# Nanobody interface review: the probable Fe(2+)-trafficking protein of Francisella tularensis

A tyrosine on one helix sits at the centre of this site on the probable Fe(2+)-trafficking protein of Francisella tularensis subsp. tularensis. All three CDR loops of the starting nanobody touch it. Around it lie hydrophobic side chains, several glutamates and a highly charged loop.

Target sequence: MTKVFCKKYHQELDAIPFQPLPGELGKKIHNEISNKAWQAWLAHQTILINEYRLNLIEPKAKEFLKEEMHKFLFEGKEEKPEQFSEI

Starting nanobody: QGQLVESGGGLVQPGGSLRLSCADAGDMSRYPKMAWYRQAPGKERELVARILGSVLTYYADFVKGRFTISRDNAKSTLYLQMNSLKPEDTAMYYCAREPFGGGGKNYWGQGTRVTVSA

In silico complex, binder last:
Amino acid sequence: MTKVFCKKYHQELDAIPFQPLPGELGKKIHNEISNKAWQAWLAHQTILINEYRLNLIEPKAKEFLKEEMHKFLFEGKEEKPEQFSEI
Amino acid sequence: QGQLVESGGGLVQPGGSLRLSCADAGDMSRYPKMAWYRQAPGKERELVARILGSVLTYYADFVKGRFTISRDNAKSTLYLQMNSLKPEDTAMYYCAREPFGGGGKNYWGQGTRVTVSA
Repeated sequence: MTKVFCKKYHQELDAIPFQPLPGELGKKIHNEISNKAWQAWLAHQTILINEYRLNLIEPKAKEFLKEEMHKFLFEGKEEKPEQFSEI
Repeated sequence: QGQLVESGGGLVQPGGSLRLSCADAGDMSRYPKMAWYRQAPGKERELVARILGSVLTYYADFVKGRFTISRDNAKSTLYLQMNSLKPEDTAMYYCAREPFGGGGKNYWGQGTRVTVSA
């Protein structure tokens, strides 16, 4: 099993099996992000699409998801639930 | 999460322009969904514009291309450029962080007053 040093989790973990996106960004993710981190991003992305009702045909929705992906994988800046929300 | 402080309101003639700013004392990049609302006297607070991330924008129908929402995460600031102002744009303008997930409450700034009169 191929290993990478995962930049999100700061440890050596299993690599993503195949380059997950085309181009330089896909290559960077493949080299620097574990499969574990990639699967966590895919789950987060599904939540974003559903909660914000994104139209994936729209180029700006894709650009928003690309921004959020970079924050999630490389910057540790995923959105957190409101700390004091009440029911 | 940091306090939101609006500025840039004032008195302006019809046809004029104002740029509203909303400074986030925290890290604005953690909150992809932000908006401007307004409340005229005797009316309910209404959405003016919303931004998701840096590029995906939505505007109320009454804006009709006159306003532009933007954000600068490096400066932790949300903007509303308002052009071709009309007397009916007179209101308190509020910056908001809108929650991720459907169940949370907006976090509001204190507002900045915009008055458009001849």

Every structure and outcome here reflects how a computational model sees the complex, and none was measured at the bench. Numbering runs sequentially along each chain, without an antibody scheme. Each candidate is compared with its parent, the best design at that point.

At the start, binder CDR1 meets target K71 and K77 and sets its P32 among target Y52, F64, E68 and E79. CDR2 lies along the target helix bearing K60, E63, F64 and E67. In CDR3, F100 occupies a pocket formed by target I47, L48, E51, Y52 and E79.

## The pocket beside target Y52 and the surrounding loops

K33->R + F100->I + K105->T is predicted to be advantageous and becomes the parent. Binder R33 rests against target Y52 as the lysine did, while position 105 trades a faint contact with target E82 for one with F84. Binder I100 keeps target Y52 and the backbone hydrogen bond to E79 but no longer reaches I47, L48 or E51. The contacts do not explain the gain, and they give no reason to credit isoleucine.

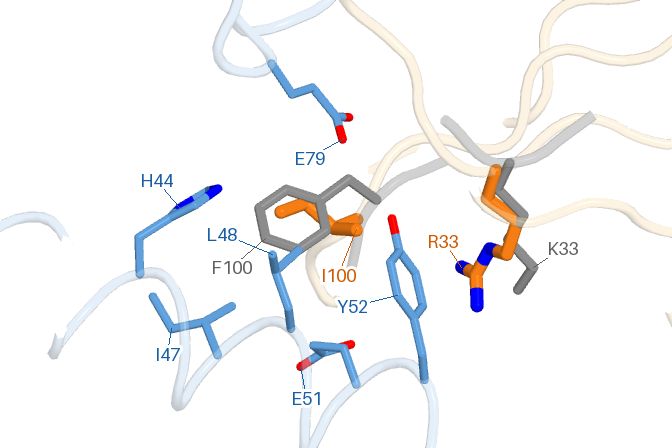
F100->I and K33->R near target I47, L48, E51, Y52 and E79, with old side chains in gray, new ones in orange and target residues in blue. Dashes in these pictures mark polar contacts in a single prediction; the text counts only contacts that most of the models share.

Y31->N + G53->S + G101->R scores far below the parent, and the model cannot place the nanobody reliably. In the parent, binder Y31 leans on target E79, G53 grazes target F64 and E67, and G101 grazes target E51. Glycine allows close approach and unusual backbone angles, so either new side chain could distort a loop, though losing the aromatic ring may also matter.

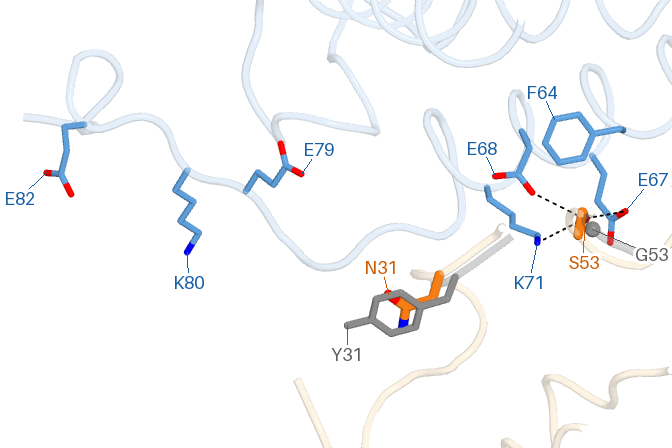
G53->S and Y31->N with target F64, E67, E68, K71 and E79.

S54->T + Y58->N + I100->L is predicted to be tolerated, scoring about level with the parent, which stays. Binder T54 adds a hydrogen bond and packing to the existing backbone bond with target E67. Binder L100 regains target I47, L48 and E51 and makes a main-chain bond with E82. Position 58 in CDR2 has no lasting contact as either residue. The extra contacts bring no net gain, for reasons the interface does not reveal.

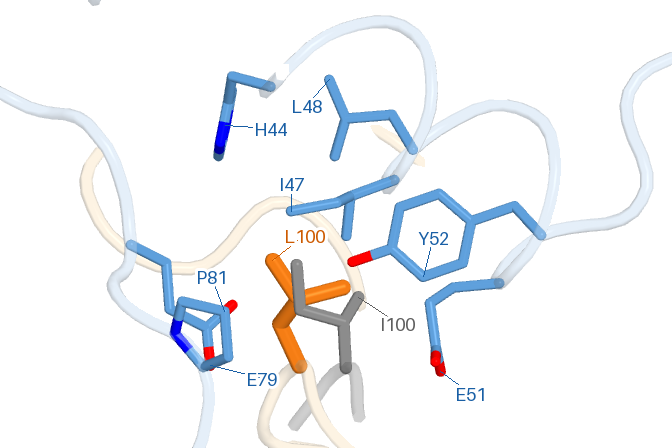
I100->L among target I47, L48, E51, Y52, E79 and P81.

L56->I + I100->F + G104->A scores above the parent and is carried forward. Binder F100 spans the pocket again, adding target I47, L48, E51 and P81 to the contacts isoleucine made, along with a main-chain bond to E82. In CDR2, I56 touches target F64 as well as K60, and in CDR3 the new methyl of A104 meets target E82. All three substitutions add packing, so any of them may contribute.

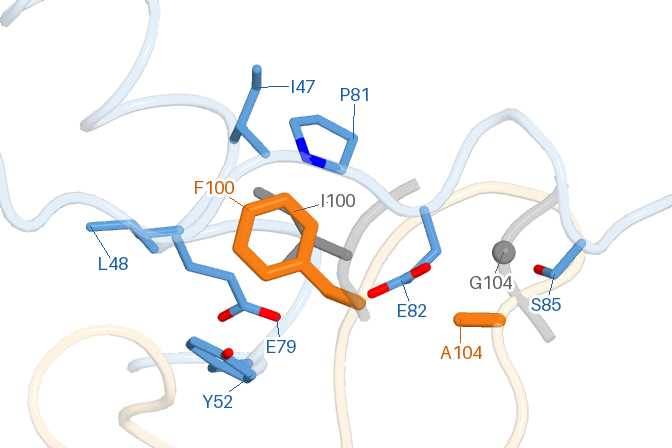
I100->F and G104->A with target I47, L48, Y52, P81 and E82.

Y31->N + G53->R + A104->R is expected to hurt badly. No dependable complex emerges, leaving no support for the parent's contacts from binder Y31 to target E79 or from binder A104 to target E82. Arginine might seem suited to the nearby glutamates, but at binder position 53 it probably has little room beside target F64 and E67. The three effects cannot be separated.

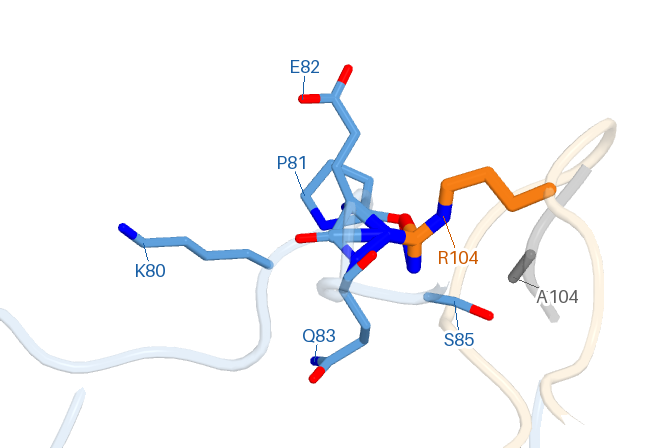
A104->R beside target K80, P81, E82, Q83 and S85.

P32->I + G53->V + S54->K is predicted to be severely damaging, with the binding mode left uncertain. Binder P32 normally nests among target Y52, F64, E68 and E79, while G53 and S54 bring the CDR2 backbone up to target E67. Replacing a rigid proline and a compact glycine with branched residues plausibly reshapes both loops, and a lysine near that glutamate does not rescue the candidate.

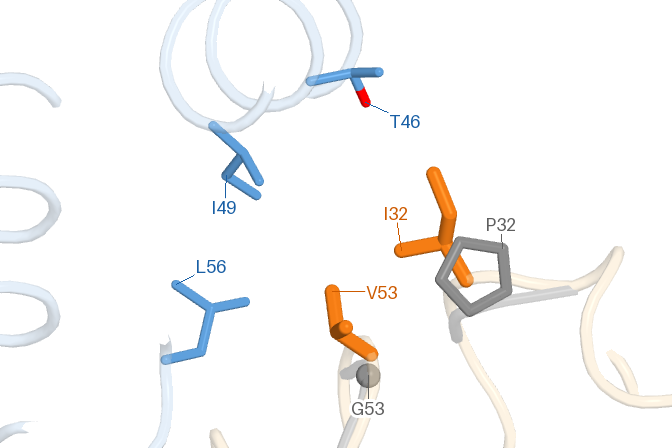
P32->I and G53->V, with the parent overlaid on the new pose near target T46, I49 and L56.

R30->N + R33->Y + P99->K falls far below the parent and yields no trustworthy arrangement. In the parent, binder R30 hydrogen-bonds to the backbone of target G76 and lies along K77, binder R33 meets target Y52, and binder P99 meets target E82. The loss could reflect two arginines removed near an acidic surface, or the absence of a proline that steadies neighbouring F100.

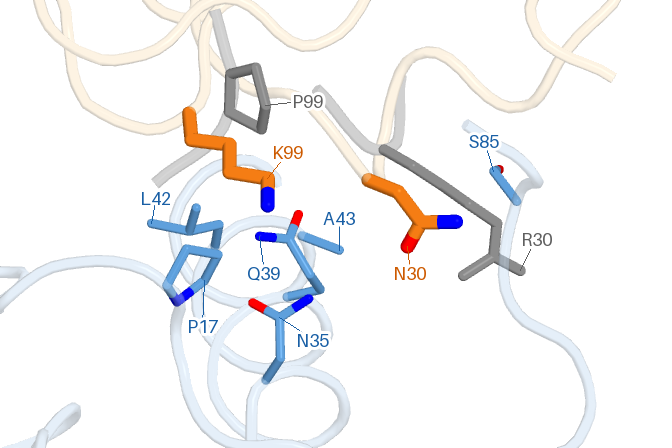
R30->N and P99->K, with the parent superimposed on the new pose near target N35, Q39, L42 and A43.

F100->L + A104->G scores below the parent. Binder L100 retains most of the pocket and both backbone bonds but misses target P81, and G104 only brushes target E82. New polar contacts, including a salt bridge from binder R33 to target E51, do not compensate. Thinner packing at one or both positions is the likely cost.

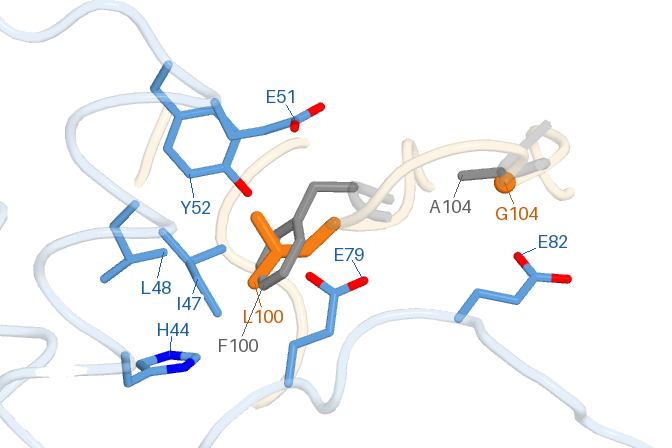
F100->L and A104->G with target I47, L48, Y52, E79 and E82.

## Target E67 and the CDR3 tip

S54->T + G102->R is expected to help, and this candidate becomes the parent. Binder T54 keeps the backbone bond to target E67 and adds a further hydrogen bond and packing against it. Threonine retains serine's hydroxyl, and its methyl may help orient that group. Binder R102 only skims target E82. The contacts point to T54, but it is not tested alone and earlier appeared in a candidate that merely tied its parent.

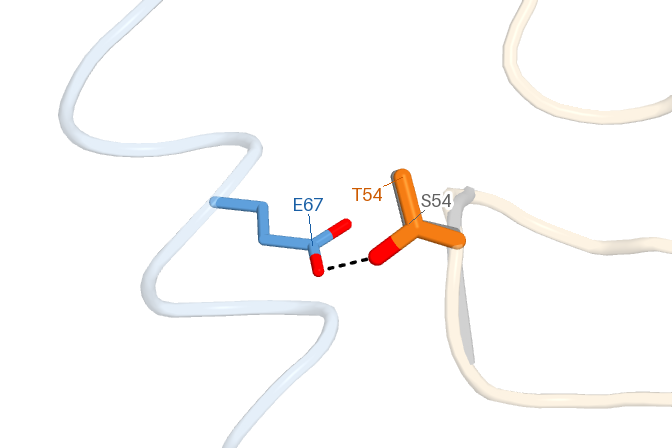
S54->T beside target E67.

L52->W + F100->K + R102->D is predicted to be strongly damaging, and the model settles on no credible placement. Tryptophan may be too large where binder L52 fits against target Y52 and F64. Lysine at binder position 100 would put a charge in a partly hydrophobic pocket, and aspartate at 102 could repel target E82. Any of these might be responsible.

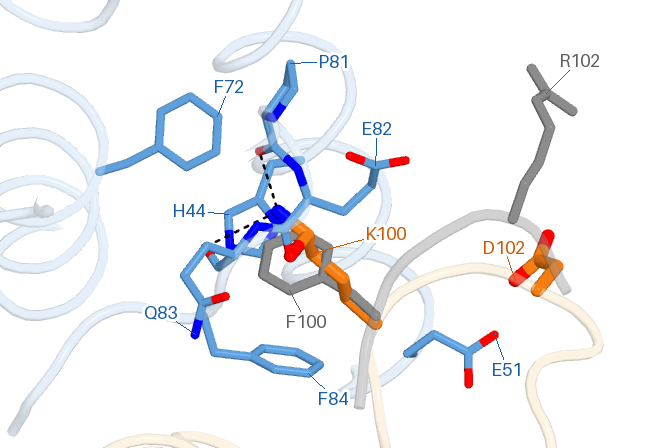
F100->K and R102->D, with the parent laid over the new pose near target H44, E51, P81, E82 and F84.

F100->L + R102->P is expected to hurt. Binder L100 again loses target P81, although it gains a main-chain bond with E82. Binder P102 makes only slight contact with target Q83 and may constrain CDR3. New bonds from binder R30 to the backbone of target E78 and E79 do not recover the loss. Both candidates that replace F100 with leucine score lower, which suggests a preference for the ring without isolating it.

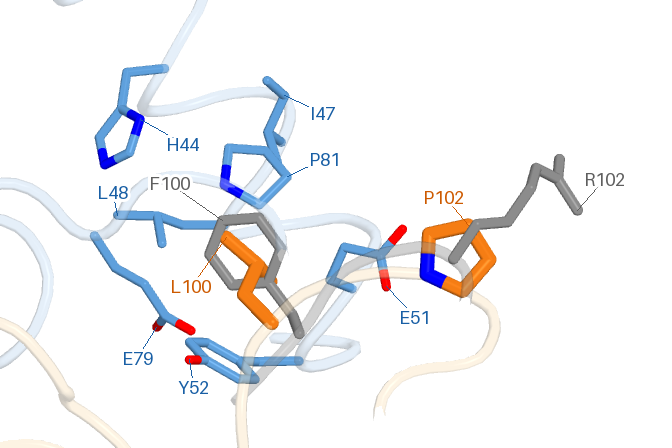
F100->L and R102->P with target I47, E51, Y52, E79 and P81.

## The target's K77 loop and F64 helix

S29->Q + T54->E scores below the parent. In CDR1, Q29 preserves the backbone bond to target K71. Binder E54, however, gives up threonine's bonds to target E67 and places a negative charge beside it, while binder V55 loses target F64. Repulsion and a displaced CDR2 offer the simplest explanation.

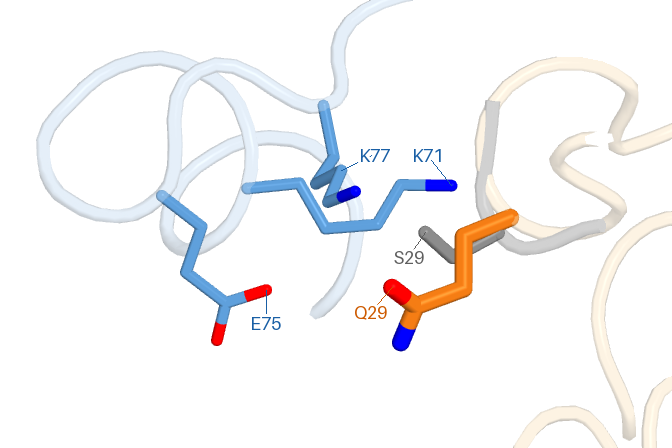
S29->Q near target K71, E75 and K77.

D27->E + R30->S is predicted to be damaging. Binder E27 keeps the salt bridge to target K77 but loses aspartate's close packing. Binder S30 drops the bond to the backbone of target G76 and hardly reaches K77. Charge pairing alone therefore seems insufficient at this loop, where side-chain length and fit probably count too.

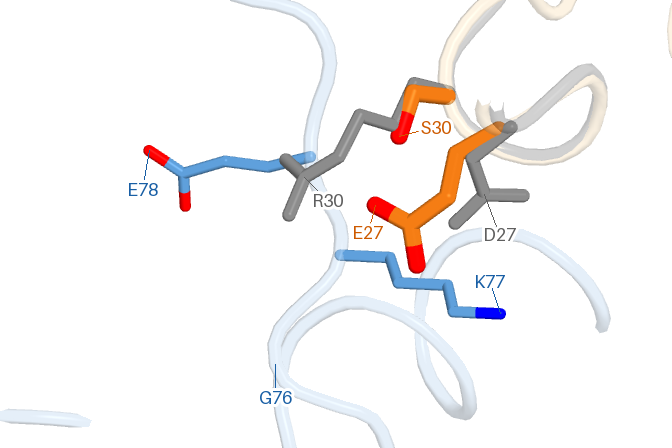
R30->S and D27->E against target G76, K77 and E78.

R33->E + G53->N + T54->R is expected to hurt greatly, with no reliable docking predicted. Binder R33 had rested on target Y52, and a glutamate there would sit near target E51. The CDR2 substitutions add bulk where G53 and T54 approach target E67. Every candidate that replaces binder G53 loses a dependable pose, although each carries other substitutions.

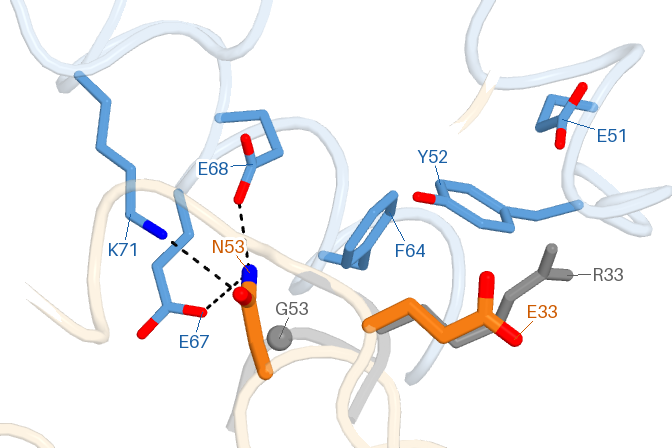
G53->N and R33->E with target E51, Y52, F64, E67 and E68.

R30->K + P99->S scores far below the parent. Binder K30 still lies against target K77 but lacks arginine's bond to the G76 backbone. Binder P99 only grazes target E79 in this parent, whereas S99 contacts target F84, as binder Y31 now does. These modest shifts do not fully explain so large a drop, and proline may matter mainly for the shape of CDR3.

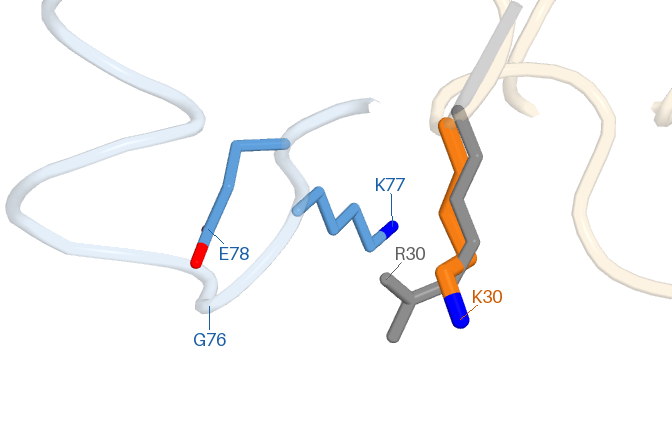
R30->K beside target G76, K77 and E78.

R33->S + V55->L is predicted to be damaging. Binder S33 still touches target Y52, and L55 keeps target K60 and E63 but loses F64. Next door, binder T54 loses its packing and backbone bond with target E67. The longer leucine may push CDR2 away from the helix, though removing the arginine could also contribute.

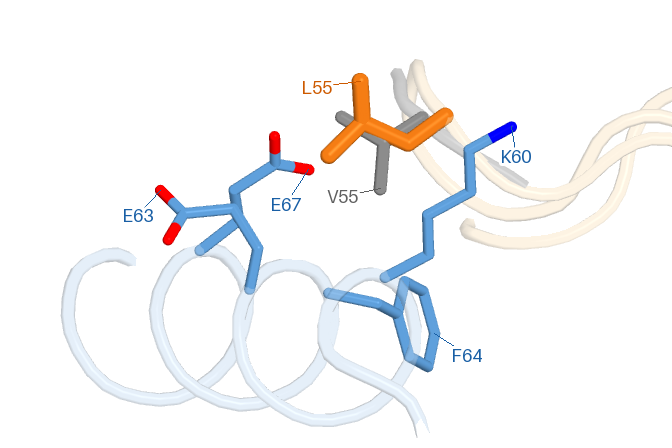
V55->L along target K60, E63, F64 and E67.

## The whole interface

The best design is the candidate produced by S54->T + G102->R. Relative to the start it carries K33->R + S54->T + L56->I + G102->R + G104->A + K105->T. It scores far above the start, and its interface is predicted with moderate confidence.

Final nanobody: QGQLVESGGGLVQPGGSLRLSCADAGDMSRYPRMAWYRQAPGKERELVARILGTVITYYADFVKGRFTISRDNAKSTLYLQMNSLKPEDTAMYYCAREPFGRGATNYWGQGTRVTVSA

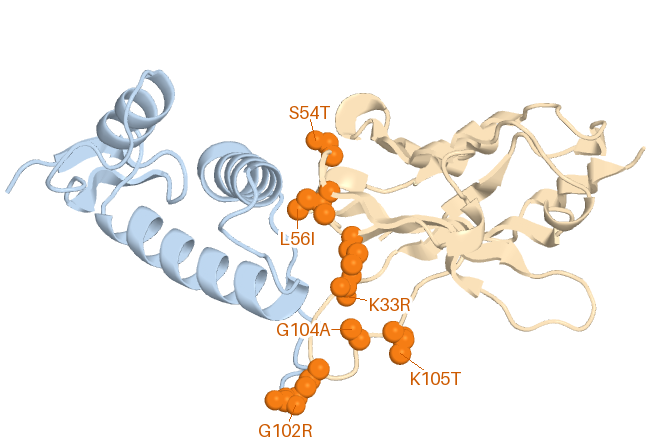
The final complex, with the target in pale blue, the binder in pale orange and side chains that differ from the start as orange spheres.

The predictions favor a hydrophobic centre around target Y52 and F64. On the binder, that means compact P32 and L52, with R33 alongside, and a phenylalanine at 100 that reaches from target I47 to P81 while making a backbone bond to E79. In CDR2 they favor glycine at 53, threonine at 54 to engage target E67, and the beta-branched V55 and I56 against target K60 and F64. In CDR1, a short acid at 27 and an arginine at 30 hold the target's K77 loop, and position 29 makes a backbone bond to target K71.

The predictions disfavor an acid at binder position 54, leucine or lysine in place of F100, and shorter side chains at 30. They also argue against replacing binder Y31, P32, G53 or P99, or enlarging L52. Because every candidate combines substitutions, these preferences are inferences, best supported where different candidates point the same way.